Engineer: A phenylalanine on a helix near the target's C-terminus stands out in this site. The target is the glutathione-dependent formaldehyde-activating protein, GFA, from Gammaproteobacteria: MQGKCLCGNTEFSCDVSTTPLKIYQCHCSLCKKQSGSSANSATIIEATHFQWTKRHNIKIWKKPTGFSAHFCGECGCPVPNDFAGKYVWIPVGLLEMADRSVTVEVVANFCLSSKSDWHSIDSEAANFEGLPSFKEVLALLS

The starting design is a 64-residue minibinder: NEDAALANYFSVEYDKALRLYREGKITSLDELRAFFRKNLGADGDLAYAIFTRLFPEVARRLAQ

Predicted complex (target, then binder):
């Protein structure tokens, strides 16, 4: 599976072996601002299943409280962020699915205490008022 | 590296903790740890440990 930002200055490939592709949605106030939407839709994979094929002009903005936004410096798209060499966070909107019969499943919703009223939730997901443990997130996505 | 990635994951709770500290609603290390245990459950102690490493001035003032 391949992904790219809007301008194409950021490109990557990933080997997502799960069927369906498992994703989460985070409804926290920071994720809403970062995505410009009702939630941040993302997945996390092991770094061994991820490869940059093009990596130009990535910018990082860090909030003093630890939040970081990694984005393409040309088009502004959020881009993948590697996690100490172990995991990679992937914004799902960058994934190119047009030529594949890949189904997507939202397996979890985080921070439902901050959910936008106009966002509808599938009842089959694991639904959390706050943040689940990081180990639990990885288990849900595996 | 790993602290930074986990701090990114916890960042909305770190924002809340710093606000409560500035408002005088968290006034001790015990209260700070209780906040993270309440809001993050199993990750509460991990988030607390990382917070005190990333914000050592806040941790120092709360220890007084």
């Amino acid at each position: 599976m391949q992904g790219k930002c809007l301008c194409g200055n950021t490109e990557f490939s990933c080997d997502v072996s799960t069927t369906p592709l498992k994703i989460y949605q985070c409804h926290c106030s920071l994720c809403k601002k970062q995505s410009g939407s009702s939630a941040n839709s993302a997945t996390i994979i092991e770094a061994t299943h991820f490869q940059w094929t093009k990596r130009h002009n990535i910018k990082i903005w860090k909030k003093p409280t630890g939040f970081s936004a990694h984005f393409c410096g040309e088009c502004g798209c959020p881009v993948p962020n590697d996690f100490a060499g172990k995991y990679v966070w992937i914004p799902v909107g960058l994934l190119e699915m047009a030529d594949r019969s890949v189904t997507v499943e939202v397996v979890a919703n985080f921070c439902l205490s901050s959910k936008s009223d106009w966002h509808s939730i599938d009842s089959e997901a694991a639904n959390f008022e706050g943040l689940p443990s990081f180990k639990e997130v990885l288990a849900l996505l595996s | 590296n790993e602290d930074a990635a986990l701090a990114n994951y916890f960042s909305v709770e770190y924002d809340k903790a710093l606000r409560l500290y500035r408002e005088g609603k968290i006034t001790s290390l015990d209260e700070l740890r209780a906040f993270f245990r309440k809001n993050l459950g199993a990750d509460g102690d991990l988030a607390y440990a990382i917070f005190t490493r990333l914000f050592p001035e806040v941790a120092r003032r709360l220890a007084q």

How do they meet?

Analyst: All structures and binding outcomes here are computed, with nothing measured experimentally. The binder's first helix runs from target F83 and that phenylalanine, F134, across to target K63 and T65.

Engineer: The first step is L6M, in that helix. What happens?

Analyst: Binder L6 rests against target F83 and F134. With methionine, the design is predicted to bind better and becomes the running best. M6 keeps only F134, and binder N8 loses some packing against target S68, so the contacts don't explain the gain.

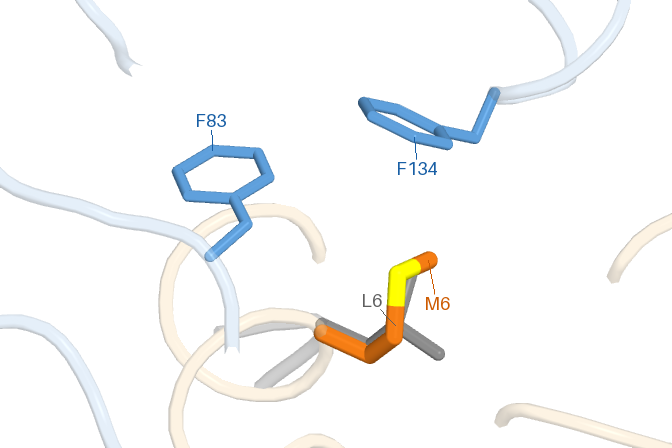
L6M, with the old side chain gray, the new one orange, and target F83 and F134 blue. Each close-up shows one of several predicted models, with close polar atoms joined by dashes; the text follows the consensus of the predictions, so the two can differ.

Engineer: What about E2I, at the start of the helix?

Analyst: Binder E2 only grazes target A84. The change is predicted to be strongly deleterious, and the binder can no longer be placed reliably. Such a light contact offers little explanation.

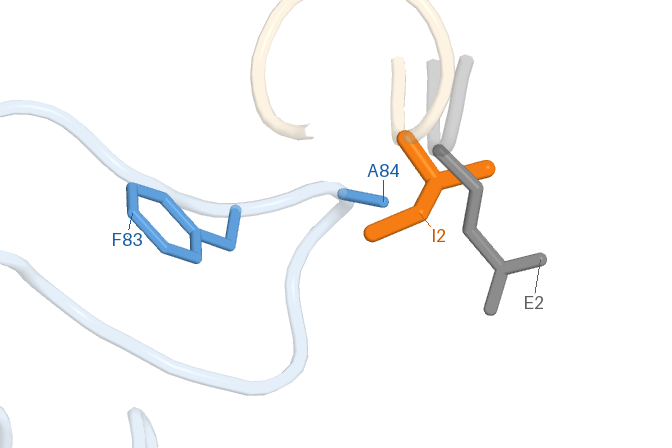
E2I overlaid on the earlier pose, near target F83 and A84.

Engineer: And N8T, midway along?

Analyst: Binder N8 touches target F67 and hydrogen-bonds to S68, including its backbone. Predicted binding is worse. T8 bonds to the backbone of target G66 instead, and binder D15 loses packing against target K63. Threonine branches close to its own backbone, which may sit poorly in this helix.

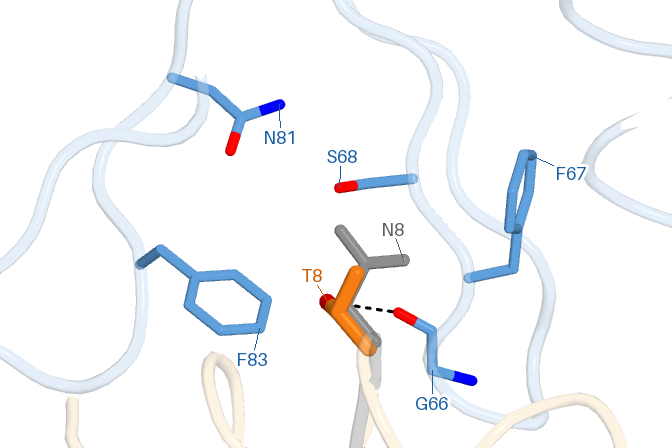
N8T beside target G66, F67 and S68.

Engineer: What does L40W do in the second helix?

Analyst: Binder L40 lies against target L131. The variant is predicted to bind far worse. No dependable arrangement of the complex emerges, perhaps because tryptophan overfills the space.

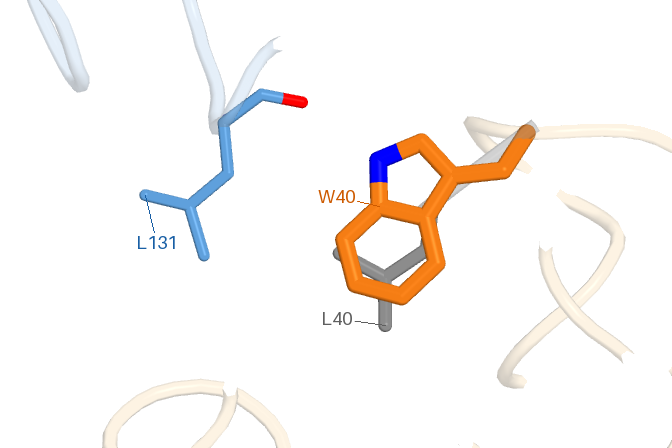
L40W overlaid on the earlier pose, with target L131.

Engineer: How does E2F fare?

Analyst: It again replaces the glutamate that brushes target A84, and is predicted to be highly deleterious, leaving the binder's position uncertain. Both hydrophobic replacements might forfeit the stabilizing effect of a negative charge at a helix's N-terminus.

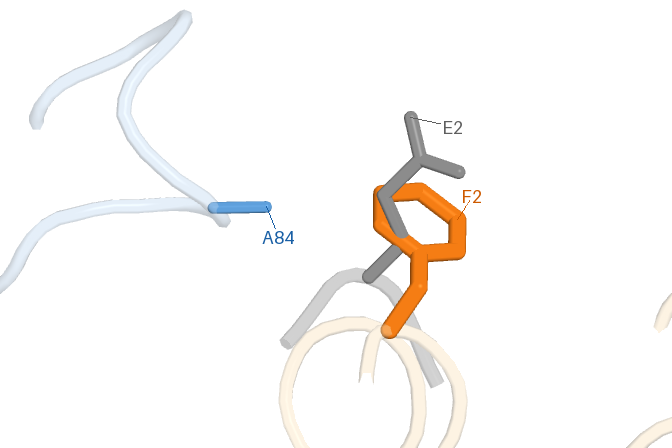
E2F overlaid on the earlier pose, with target A84.

Engineer: What about M6I/F55R together?

Analyst: Binder M6 touches target F134, while F55, in a binder loop, touches target T65. The pair is predicted to bind much worse, with no trustworthy placement. Either a branched side chain in the helix or a new charge in the loop could be responsible; neither is tried alone.

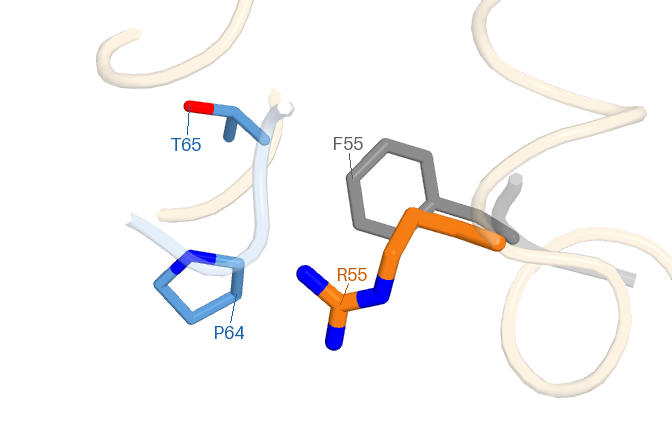
F55R near target P64 and T65.

Engineer: And A7L, in the first helix?

Analyst: Binder A7 skims target T65, G66 and F67. Leucine is predicted to be deleterious. It makes only glancing contact with T65 and G66, while binder N8 trades its bonds to target S68 for one to the D82 backbone. The extra bulk may nudge the helix aside.

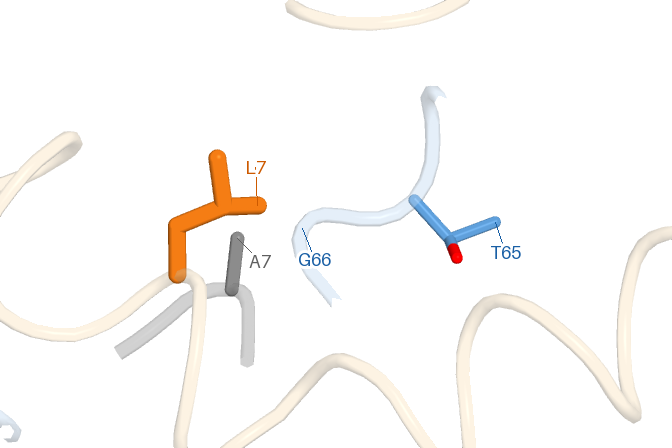
A7L beside target T65 and G66.

Engineer: What comes of A5L/F55S?

Analyst: Binder A5, in the first helix, meets target F83, and binder F55 meets target T65. This pair is predicted to bind better and joins M6 in the running best. L5 reaches target F83, Y87 and F134, while S55 has no lasting contact. Binder N1 gains a backbone hydrogen bond to target F83, and binder Y9 reaches target F110, though binder N8 and D15 give up some contacts. Leucine plausibly fills an aromatic hollow, but this step alone cannot divide the credit.

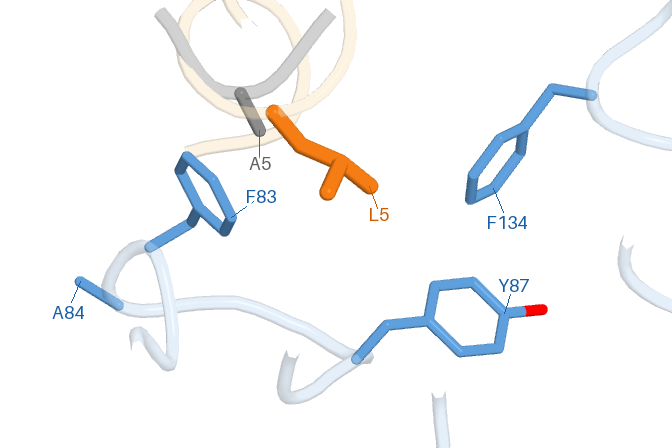
A5L among target F83, Y87 and F134.

Engineer: What if L5A follows, with S55 kept?

Analyst: That removes the leucine lying among target F83, Y87 and F134, and predicted binding is far worse. A5 reaches only F83, and the new contacts of binder N1 and Y9 disappear. This isolates position 5 and suggests that filling the hollow drove the previous gain. L5 stays.

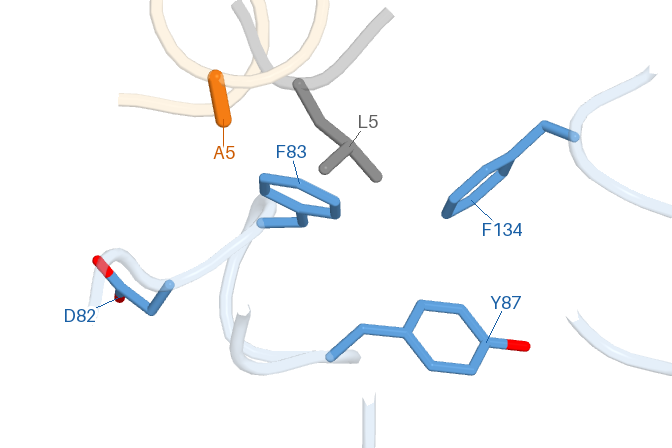
L5A with target F83, Y87 and F134.

Engineer: How about N8F?

Analyst: Binder N8 now bonds to the backbone of target S68 and leans on F83. Phenylalanine is predicted to be strongly deleterious. Its ring meets target C31, F67 and L131, while binder L5 loses target Y87 and binder M6 loses target F134. Accommodating the ring seems to pull the helix off the aromatic patch.

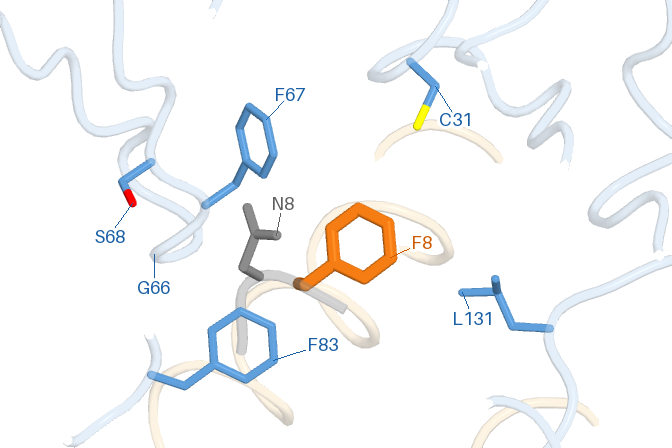
N8F among target C31, F67, S68 and L131.

Engineer: And D15Y, farther along that helix?

Analyst: Binder D15 forms a salt bridge with target K63 and a hydrogen bond with T65. The tyrosine variant is predicted to bind far worse and has no well-defined placement. Lost charge, added bulk or both could account for that.

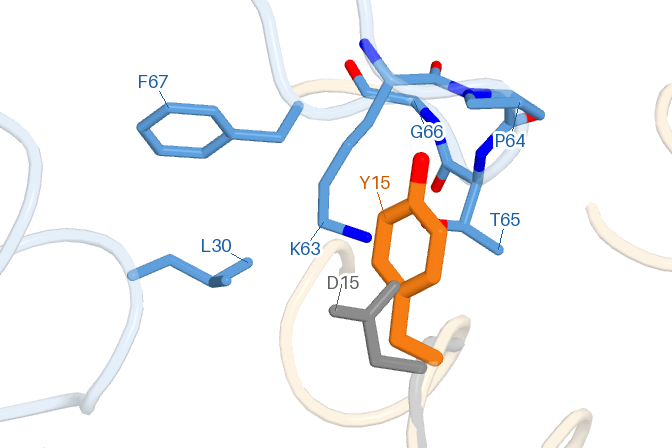
D15Y overlaid on the earlier pose, near target K63 and T65.

Engineer: What does S55L do?

Analyst: Binder S55 has no stable partner on the target. The change is predicted to be beneficial and is carried into the running best. L55 settles against target P64, probably adding a small hydrophobic contact with the proline ring.

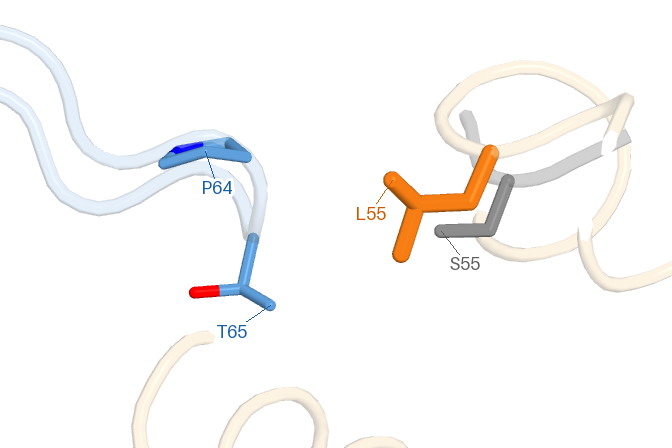
S55L beside target P64 and T65.

Engineer: How does L5Y/Y9M turn out?

Analyst: Binder L5 sits among target F83, Y87 and F134. Binder Y9, a turn along, contacts target F110, L131, F134 and V137 and hydrogen-bonds to the P132 backbone. Much worse binding is predicted, without a reliable complex. Tyrosine may crowd the hollow, and methionine lacks Y9's ring and hydroxyl, but the effects cannot be separated.

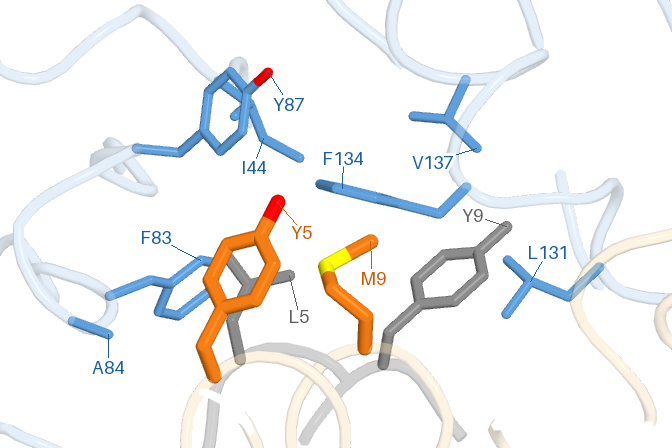
L5Y/Y9M with target F83, Y87, L131 and F134.

Engineer: What about D15N?

Analyst: It replaces the aspartate paired with target K63 and T65, and is predicted to be severely deleterious. The binder's placement becomes uncertain. Asparagine is about the same size but uncharged, so charge is the likely common factor with D15Y.

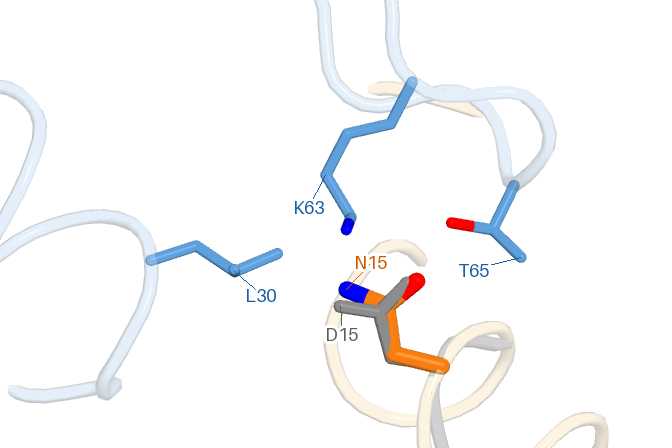
D15N overlaid on the earlier pose, near target L30, K63 and T65.

Engineer: And A7N?

Analyst: Binder A7 now just brushes target T65 and G66. With asparagine, the design is predicted to bind worse, although N7 makes fuller contact with G66. Taken with A7L, this suggests little room for a larger side chain, polar or not.

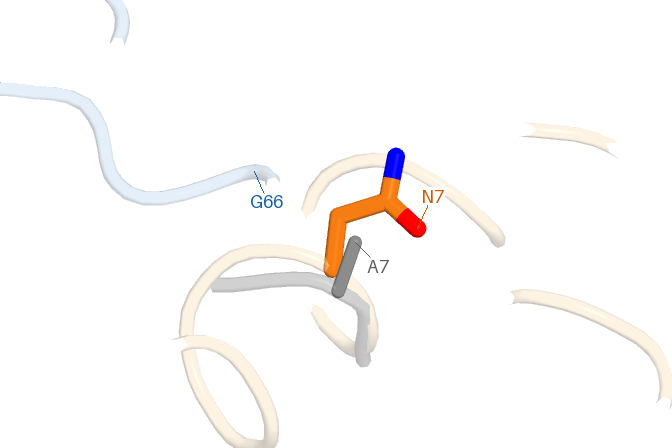
A7N beside target G66.

Engineer: What happens with Y9G?

Analyst: Binder Y9 nestles among target F110, L131, F134 and V137 while bonding to the P132 backbone. Glycine is predicted to make binding far worse, and no convincing placement remains. Removing the side chain probably empties that hydrophobic site and may also loosen the helix.

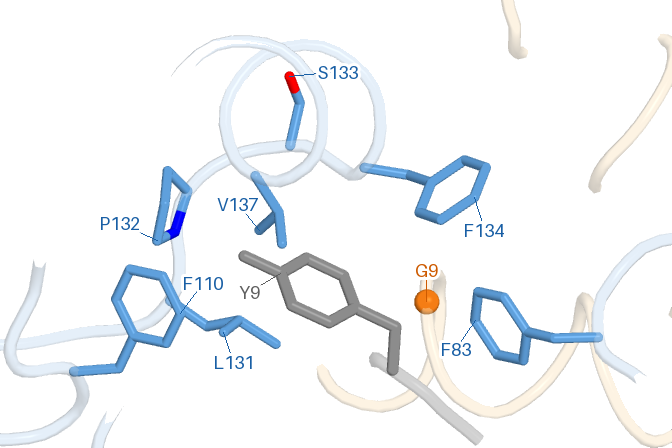
Y9G with target F110, L131, P132, F134 and V137.

Engineer: And N8S?

Analyst: Binder N8 still bonds to the backbone of target S68 and touches F83. Serine is predicted to be about neutral, so the running best keeps asparagine. S8 retains the F83 contact without the hydrogen bond. That bond therefore looks dispensable here, and shape may better explain the results with threonine and phenylalanine.

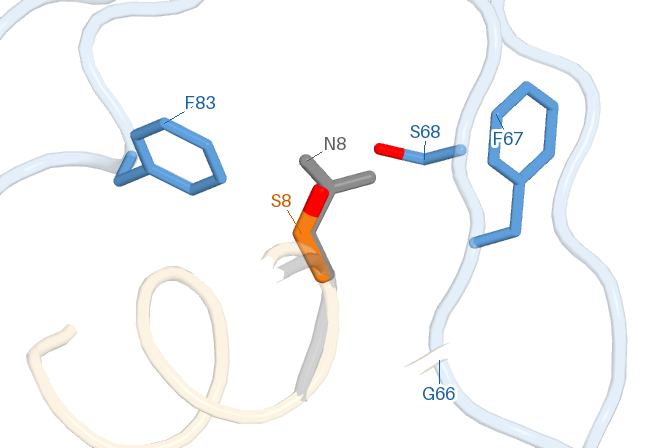
N8S near target S68 and F83.

Engineer: Which design is best overall?

Analyst: The one carrying A5L/L6M/F55L relative to the start: NEDALMANYFSVEYDKALRLYREGKITSLDELRAFFRKNLGADGDLAYAIFTRLLPEVARRLAQ

It is predicted to bind far better than the starting design, with a confidently modelled interface.

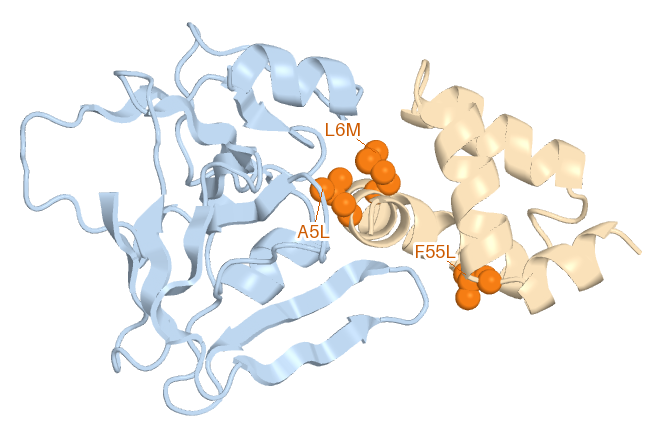
The final complex, with the target pale blue, the binder pale orange and side chains that differ from the start as orange spheres.

Engineer: So what does this target want from a binder?

Analyst: The predictions favor a helix with leucine at position 5 among target F83, Y87 and F134, tyrosine at 9 against the hydrophobic surface around target L131, and a negatively charged aspartate at 15 facing target K63. They also prefer methionine to leucine at binder position 6, and leucine to serine at 55, beside target P64.

Elsewhere on the binder, they favor alanine at 7, a compact polar asparagine or serine at 8, and keeping E2 and L40. They argue against hydrophobic replacements at 2, larger side chains at 7, threonine or phenylalanine at 8, tryptophan at 40, shrinking 5 or 9, and removing the charge at 15.